Side-chain replacements in a nanobody against PTS fructose transporter subunit IIB

The target was the Enterococcus PTS fructose transporter subunit IIB: MTKIVAVTACIAGIAHTYMAKANLEKFAKKKGLDIKVETQGAMGIENKLSISDVSEADVVIFAVDTNVSERGRFDGKPILTVGTSEVVKDGEETIDEAIALINK

The starting nanobody, numbered sequentially along its chain, was: QVQLQESGGGLVQPGGSLRLSCAASGFTFSDYIMSWVRQAPGEGREWVSSIGHKGKSTYYADSVKGRFTIARDNVKNTLYLLMDSLKSDDTAVYYCARVSYGKLEKYDSWGQGTQVTVSS

Predicted starting complex, target first:
């Protein structure tokens, strides 16, 4: 089963961070994909991805409007970067983009 | 059963155009990323282009970018490849393929292929 890890991060708005997370989870599950989503915001990092989570991941999604904290954890992985608004508008397209990135 | 049937191949001169079609049945077409993959004589399969399930995101190999256009019609369950400015290097069997979400293989269903021959 293809495994996705994601980071959602927004500058000021909490809603987009959690809406993006929810959409990624919804559409990954619809496609039968394994996903784990970390959020980063003013309150810090939630659901922080472990070293093994990142190591086992086939692709990383950054659904972000700001810099990702501790980005070095993801070095060497295929990374798709999109804005949180794009994921909120169309989480299924975001999942498709990530899969297309790694299935060439 | 998943079925993919390509059509529209043929013999064409360099600089010419062709439109390939792939009729899909036996699955919910609009749920899948679809690809075109080609195989030239004596060579392995080469990815050409992919399209997202809604047709919004398209991806192309560098060798075809700007010349080929991928499209889909989710009402007719049909995948297309519009090929312009064809070169002899484009000669190959072109396969319609369904992208796999699993780890074991990149594609889980294939058509029989359609021959494209670009001869000088």
């Amino acid at each position: 089963m293809t495994k996705i890890v994601a980071v959602t991060a927004c500058i000021a708005g909490i809603a987009h961070t959690y809406m993006a997370k929810a959409n990624l989870e919804k559409f990954a599950k619809k496609k039968g994909l394994d996903i784990k989503v970390e959020t980063q915001g003013a309150m810090g990092i939630e659901n922080k991805l472990s070293i093994s989570d990142v190591s086992e991941a086939d692709v990383v999604i950054f659904a972000v409007d700001t810099n990702v904290s501790e980005r070095g954890r993801f070095d060497g992985k295929p990374i798709l970067t999109v804005g949180t608004s794009e994921v909120v508008k169309d989480g299924e397209e975001t999942i498709d983009e990530a899969i297309a990135l790694i299935n060439k | 059963q998943v079925q993919l049937q390509e059509s529209g191949g043929g013999l064409v001169q360099p600089g010419g155009s062709l439109r390939l079609s792939c009729a899909a049945s036996g699955f919910t077409f609009s749920d899948y990323i679809m690809s075109w993959v080609r195989q030239a004589p004596g060579e392995g399969r080469e990815w050409v282009s992919s399209i997202g399930h809604k047709g919004k995101s398209t991806y192309y190999a560098d060798s075809v970018k700007g010349r080929f256009t991928i499209a889909r019609d989710n009402v007719k369950n049909t995948l297309y490849l519009l090929m312009d400015s064809l070169k002899s290097d484009d000669t190959a069997v072109y396969y319609c393929a369904r992208v796999s979400y699993g780890k074991l293989e990149k594609y889980d269903s294939w058509g029989q292929g359609t021959q494209v021959t670009v001869s000088s």

All structures and binding outcomes described here were computed, and none was measured experimentally.

The first step was G102T: no predicted change in binding. Glycine at this CDR3 position only grazed the target's T2, and threonine did the same, so the added side chain brought no new contact. The starting design remained the reference, the best design so far.

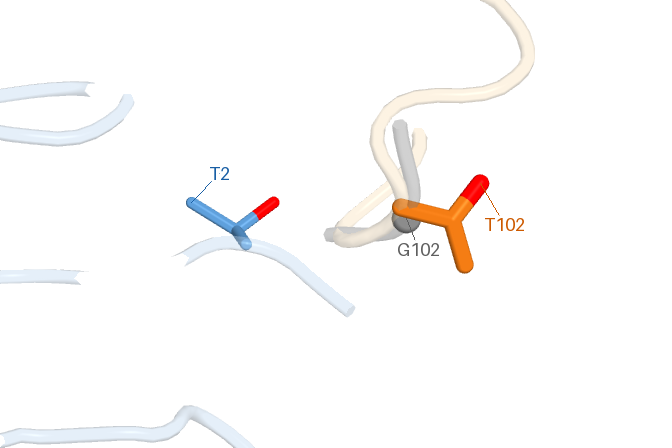
G102T beside target T2, with the old side chain in gray, the new one in orange and target residues in blue. In every panel, a dashed line is a polar contact in that particular model; the discussion ignores those that don't recur across predictions.

With E105G, the binder was expected to bind more tightly. Neither residue at this CDR3 position kept steady contact with the target. Nearby, binder K103 lost its salt bridge to target D58, and binder K106 stopped resting against target K104. The contacts therefore did not explain the gain, although glycine may have eased the loop's conformation. This variant became the reference.

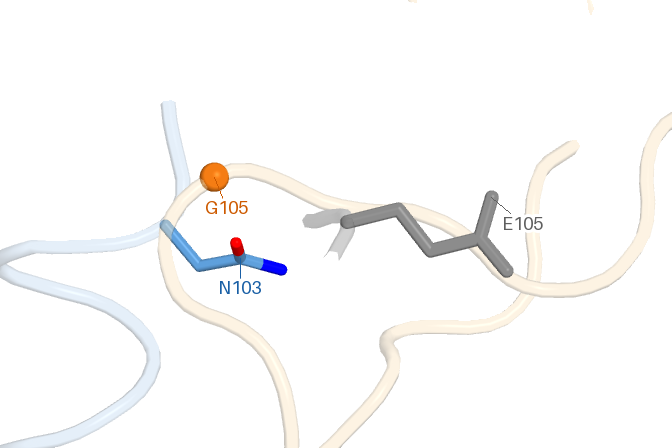
E105G near target N103, with the old binder laid onto the new pose.

The Y101N variant was predicted to bind far more weakly than the reference. The CDR3 tyrosine had lain against target K31 and I99 and hydrogen-bonded to K31 and D96, while its backbone bonded to T2. With asparagine, the binder could not be placed reliably. A short amide probably could not replace the ring's reach and nonpolar surface, and tyrosine was kept.

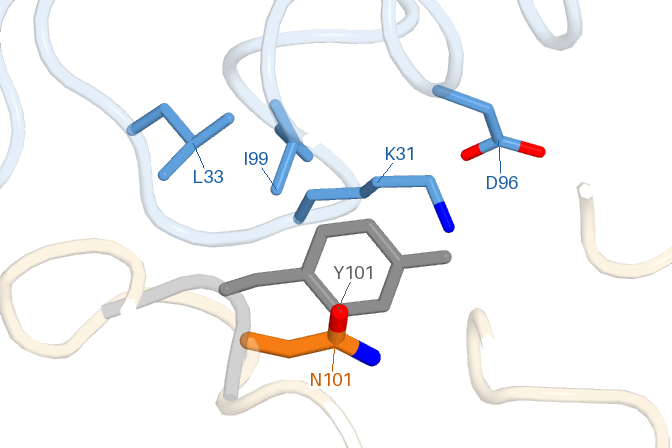
Y101N with target K31, L33, D96 and I99.

According to the model, K54H greatly weakened the interface. The CDR2 lysine had formed a salt bridge with target D90, whereas the histidine variant had no dependable binding geometry. Histidine is shorter and mostly uncharged at neutral pH, so it presumably suited this acidic patch poorly. Lysine stayed.

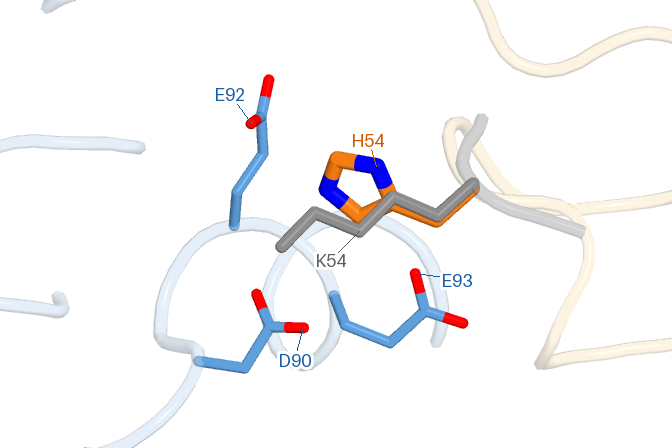
K54H with target D90, E92 and E93.

Next came Y101I: a far worse binder in the prediction. Tyrosine's packing on target K31 and I99 and its hydrogen bonds again gave way to an uncertain complex, and the replacement was dropped. Since neither a small polar residue nor a branched hydrophobic one served, the site seemed to need tyrosine's combination of a long, flat surface and a polar tip.

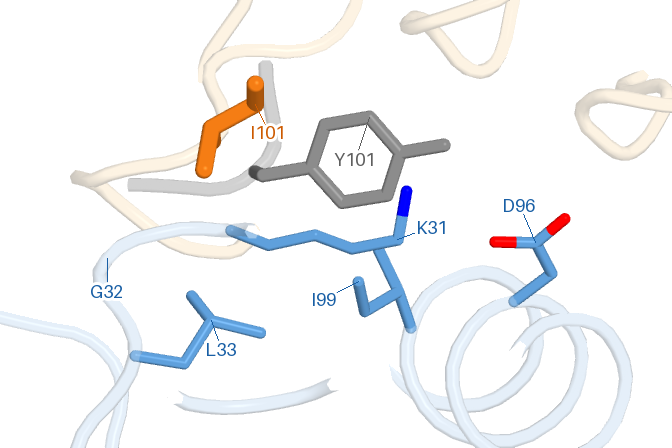
Y101I with target K31, G32, L33, D96 and I99.

With L104P, tighter binding was expected. Leucine had made no lasting contact, but proline sat against target T2 and D58. Elsewhere in CDR3, G102 gained a backbone-to-backbone hydrogen bond with target T2, and Y107 both packed against and hydrogen-bonded to target N103. Binder Y59 lost its packing on target E97, and binder Y101 its bond to target K31. Proline restricts the backbone and may have held the loop in a shape that fitted the target. The replacement joined E105G in the reference.

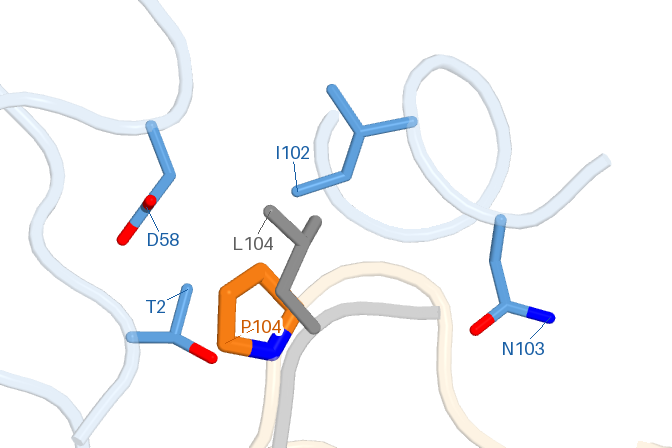
L104P with target T2, D58, I102 and N103.

The S50A variant showed weaker computed binding than the reference and was set aside. This CDR2 serine had only brushed target N103, and alanine made no steady contact, although the backbone of binder G105 gained a hydrogen bond to N103. These contacts did not readily account for the loss; the hydroxyl may have supported the binder's own structure.

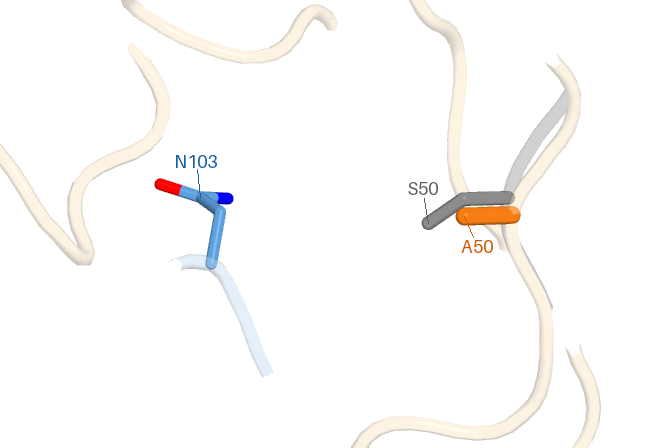
S50A near target N103.

The model indicated that K103R left the interface intact. Lysine in this CDR3 position was by now only in glancing contact with target T2, as was arginine. Exchanging one long, positive side chain for another apparently mattered little there, and the reference was unchanged.

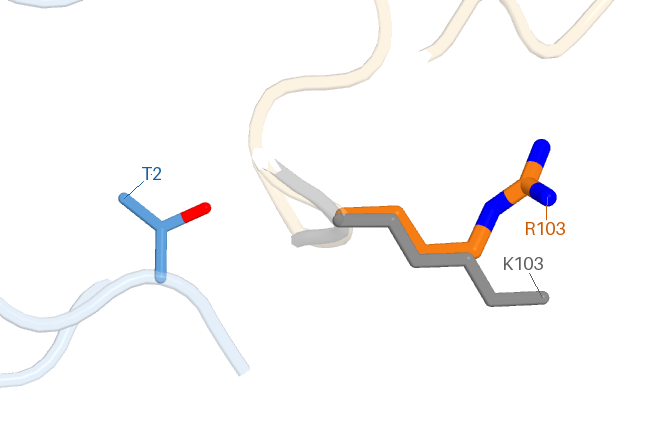
K103R beside target T2.

Then came V99I: essentially no change in predicted binding. Both CDR3 side chains rested on target N103. With the larger isoleucine, binder G105 gained a backbone hydrogen bond to N103, but binder Y107 lost its hold on that residue and binder H53 its packing on target D96. Gains and losses may have offset each other, and valine was retained.

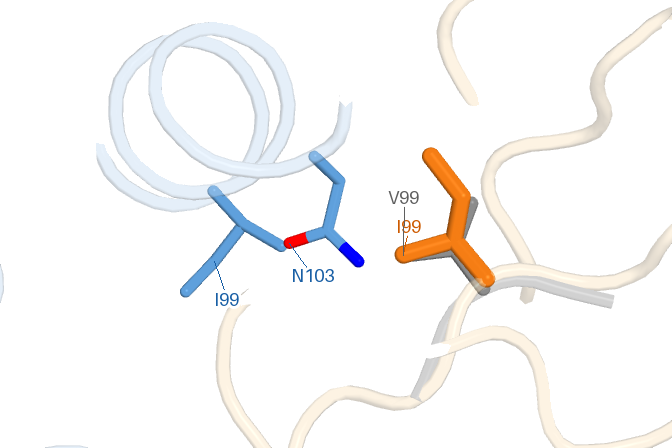
V99I with target I99 and N103.

With G52T, the binder was expected to bind far more tightly. Glycine had offered the target no stable contact, whereas threonine hydrogen-bonded to target E93 and packed against E93 and D96. Its CDR2 neighbor K56 also gained a salt bridge to target D90 and packing on E93. Threonine probably filled a gap over the acidic helix, with a hydroxyl to meet a carboxylate and a methyl group to add close contact. It was carried into the reference.

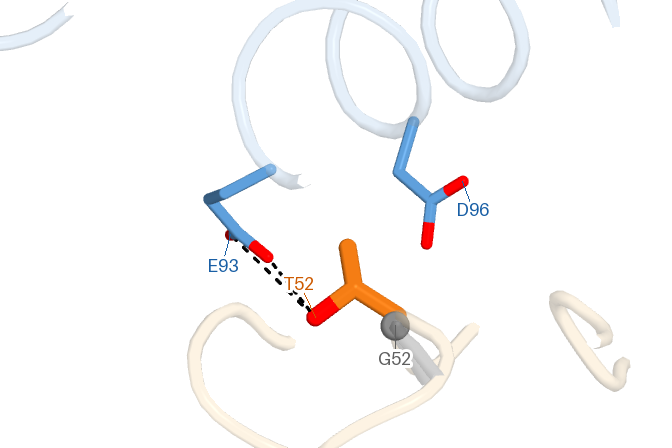
G52T with target E93 and D96.

The Y59F variant was predicted to bind on par with the reference. The CDR2 tyrosine had leaned on target A100, and phenylalanine touched both A100 and E97. This suggested that the ring did the work and the hydroxyl was dispensable. The reference kept tyrosine.

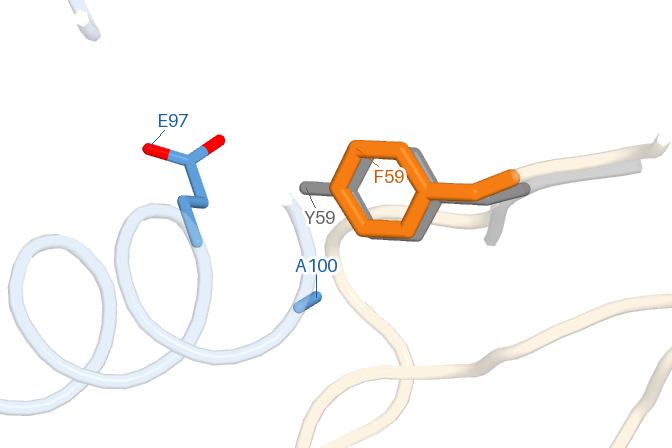
Y59F with target E97 and A100.

In the model, G105L severely weakened the interface. In the current reference, the glycine backbone hydrogen-bonded to target N103. Leucine made no persistent contact, and binder G102 lost a backbone bond to target T2, although binder Y101 regained its bond to target K31. Glycine had now outperformed both glutamate and leucine, which suggested that the loop needed its small size or backbone freedom. It was retained.

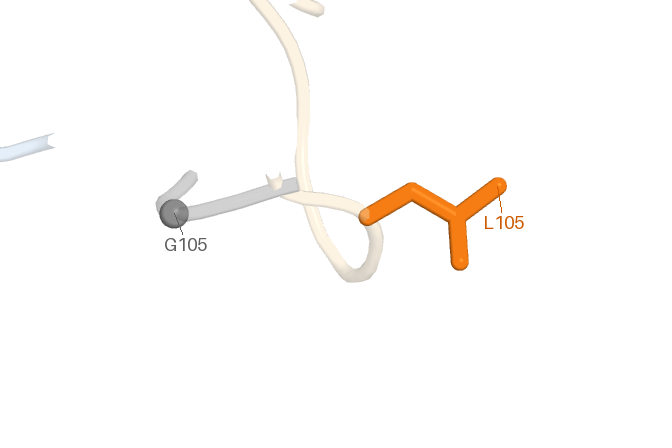
G105L, with the old binder laid onto the new pose and no target residue close enough to be drawn.

The following step was Y107I: a far worse binder by computation. The tyrosine only skimmed target N103 in this reference, and isoleucine had no consistent contact, while binder G102 again lost a backbone bond to target T2. So light a direct contact hardly explained so large an effect. The branched, nonpolar side chain may have disturbed CDR3 as a whole, and it was not adopted.

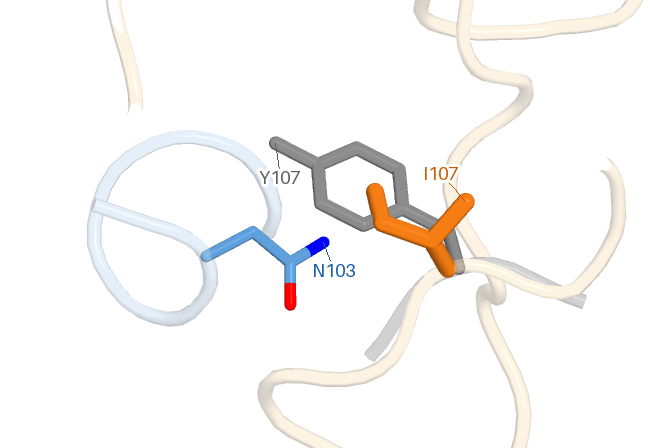
Y107I near target N103.

With H53S, binding was expected to tighten. Histidine had lain against target E92 and D96, with a backbone hydrogen bond to D96. Serine kept that bond and added one from its side chain to D96. Binder D31 gained a salt bridge with target K30, and binder K54 one with target E92, though K54 also approached the like charge of K30 and binder Y101 stopped packing on D96. The smaller residue perhaps let CDR1 and CDR2 settle into better charge pairing. This variant became the reference.

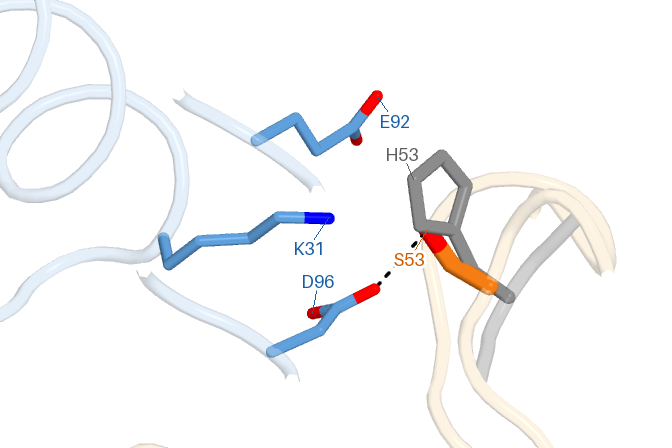
H53S with target K31, E92 and D96.

The S100N variant matched the reference in modelled binding. In CDR3, serine had marginal contact with target I99, and asparagine equally marginal contact with target N103. Binder Y101 regained packing on target D96 and binder K103 gained a backbone bond to target T2, without evident benefit. Serine stayed.

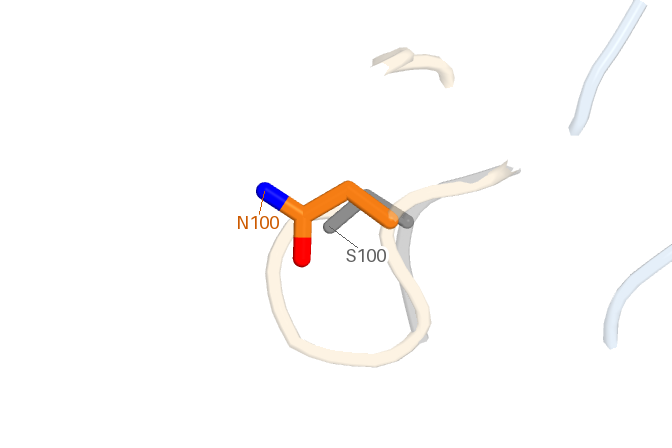
S100N, with no target residue close enough to be drawn.

The model suggested that G102F left the interface about as strong as before. Phenylalanine preserved glycine's backbone hydrogen bonds to target T2 and added packing against target M1. Together with the earlier threonine result, this implied that the position contributed mainly through its backbone. Glycine was kept.

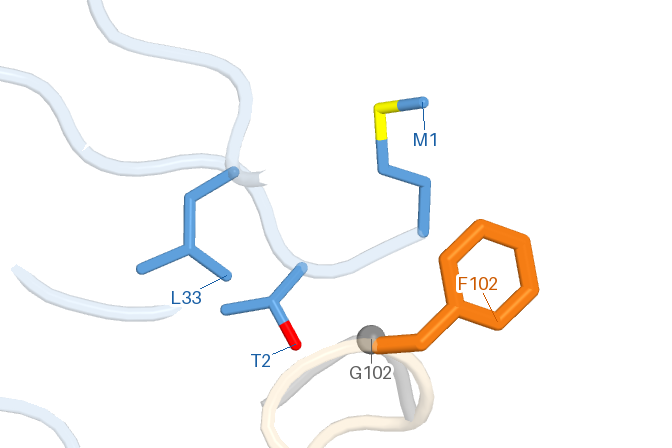
G102F with target M1, T2 and L33.

Y107Q followed: no appreciable change in predicted binding. In this reference, tyrosine both packed against and hydrogen-bonded to target N103, and glutamine kept only the bond. Since glutamine was tolerated and isoleucine was not, a polar tip or the absence of branching near the backbone probably mattered more than the ring. The reference was unchanged.

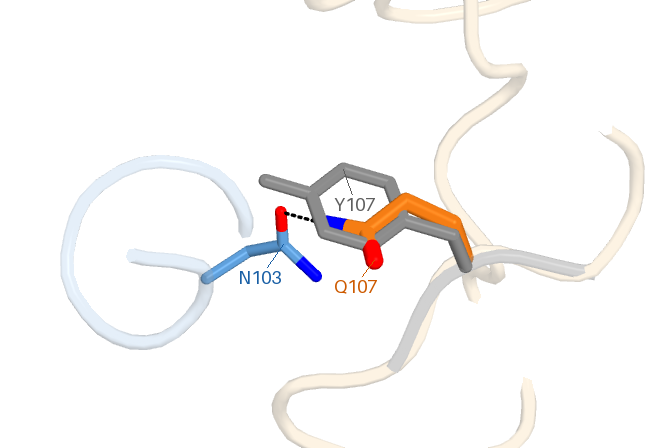
Y107Q beside target N103.

With K106S, the binder was expected to bind just as tightly. Both CDR3 residues hydrogen-bonded to target N103 through the backbone, which presumably made the length and charge of the side chain unimportant. Lysine remained.

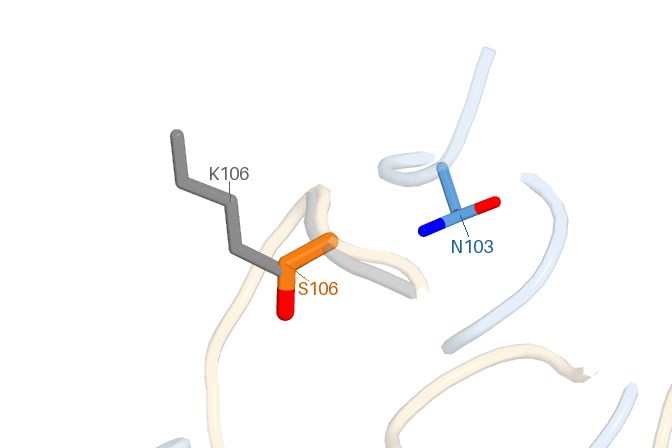
K106S beside target N103.

The best design overall carried G52T/H53S/L104P/E105G and was predicted to bind far better than the start, with a confidently modelled interface. Its sequence was: QVQLQESGGGLVQPGGSLRLSCAASGFTFSDYIMSWVRQAPGEGREWVSSITSKGKSTYYADSVKGRFTIARDNVKNTLYLLMDSLKSDDTAVYYCARVSYGKPGKYDSWGQGTQVTVSS

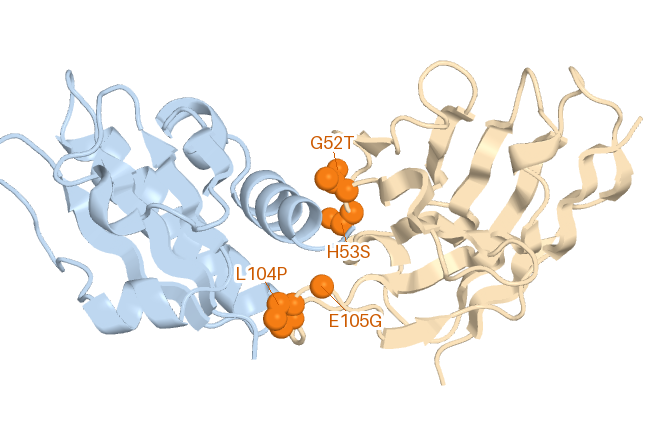
The whole final complex, with the target in pale blue, the binder in pale orange and the side chains that differ from the start as orange spheres.

Against the target's acidic stretch from D90 to D96, the predictions favored a CDR2 with small hydroxyl-bearing residues at 52 and 53 for hydrogen bonding, and lysines at 54 and 56 for salt bridges. They also preferred serine to alanine at 50 and accepted either aromatic ring tried at 59, over target A100. Binder D31, I33 and W47 contributed contacts but were never varied.

In CDR3, the predictions favored tyrosine at 101, lying against target K31, L33 and I99 and bonding to D96. They also favored proline at 104, glycine at 105 and tyrosine or glutamine at 107, in a loop that hydrogen-bonded to target T2 and N103. Binder positions 99, 100, 102, 103 and 106 tolerated the replacements tried without improving. The changes most to be avoided, given their large predicted losses, were asparagine or isoleucine at 101, histidine at 54, leucine at 105 and isoleucine at 107.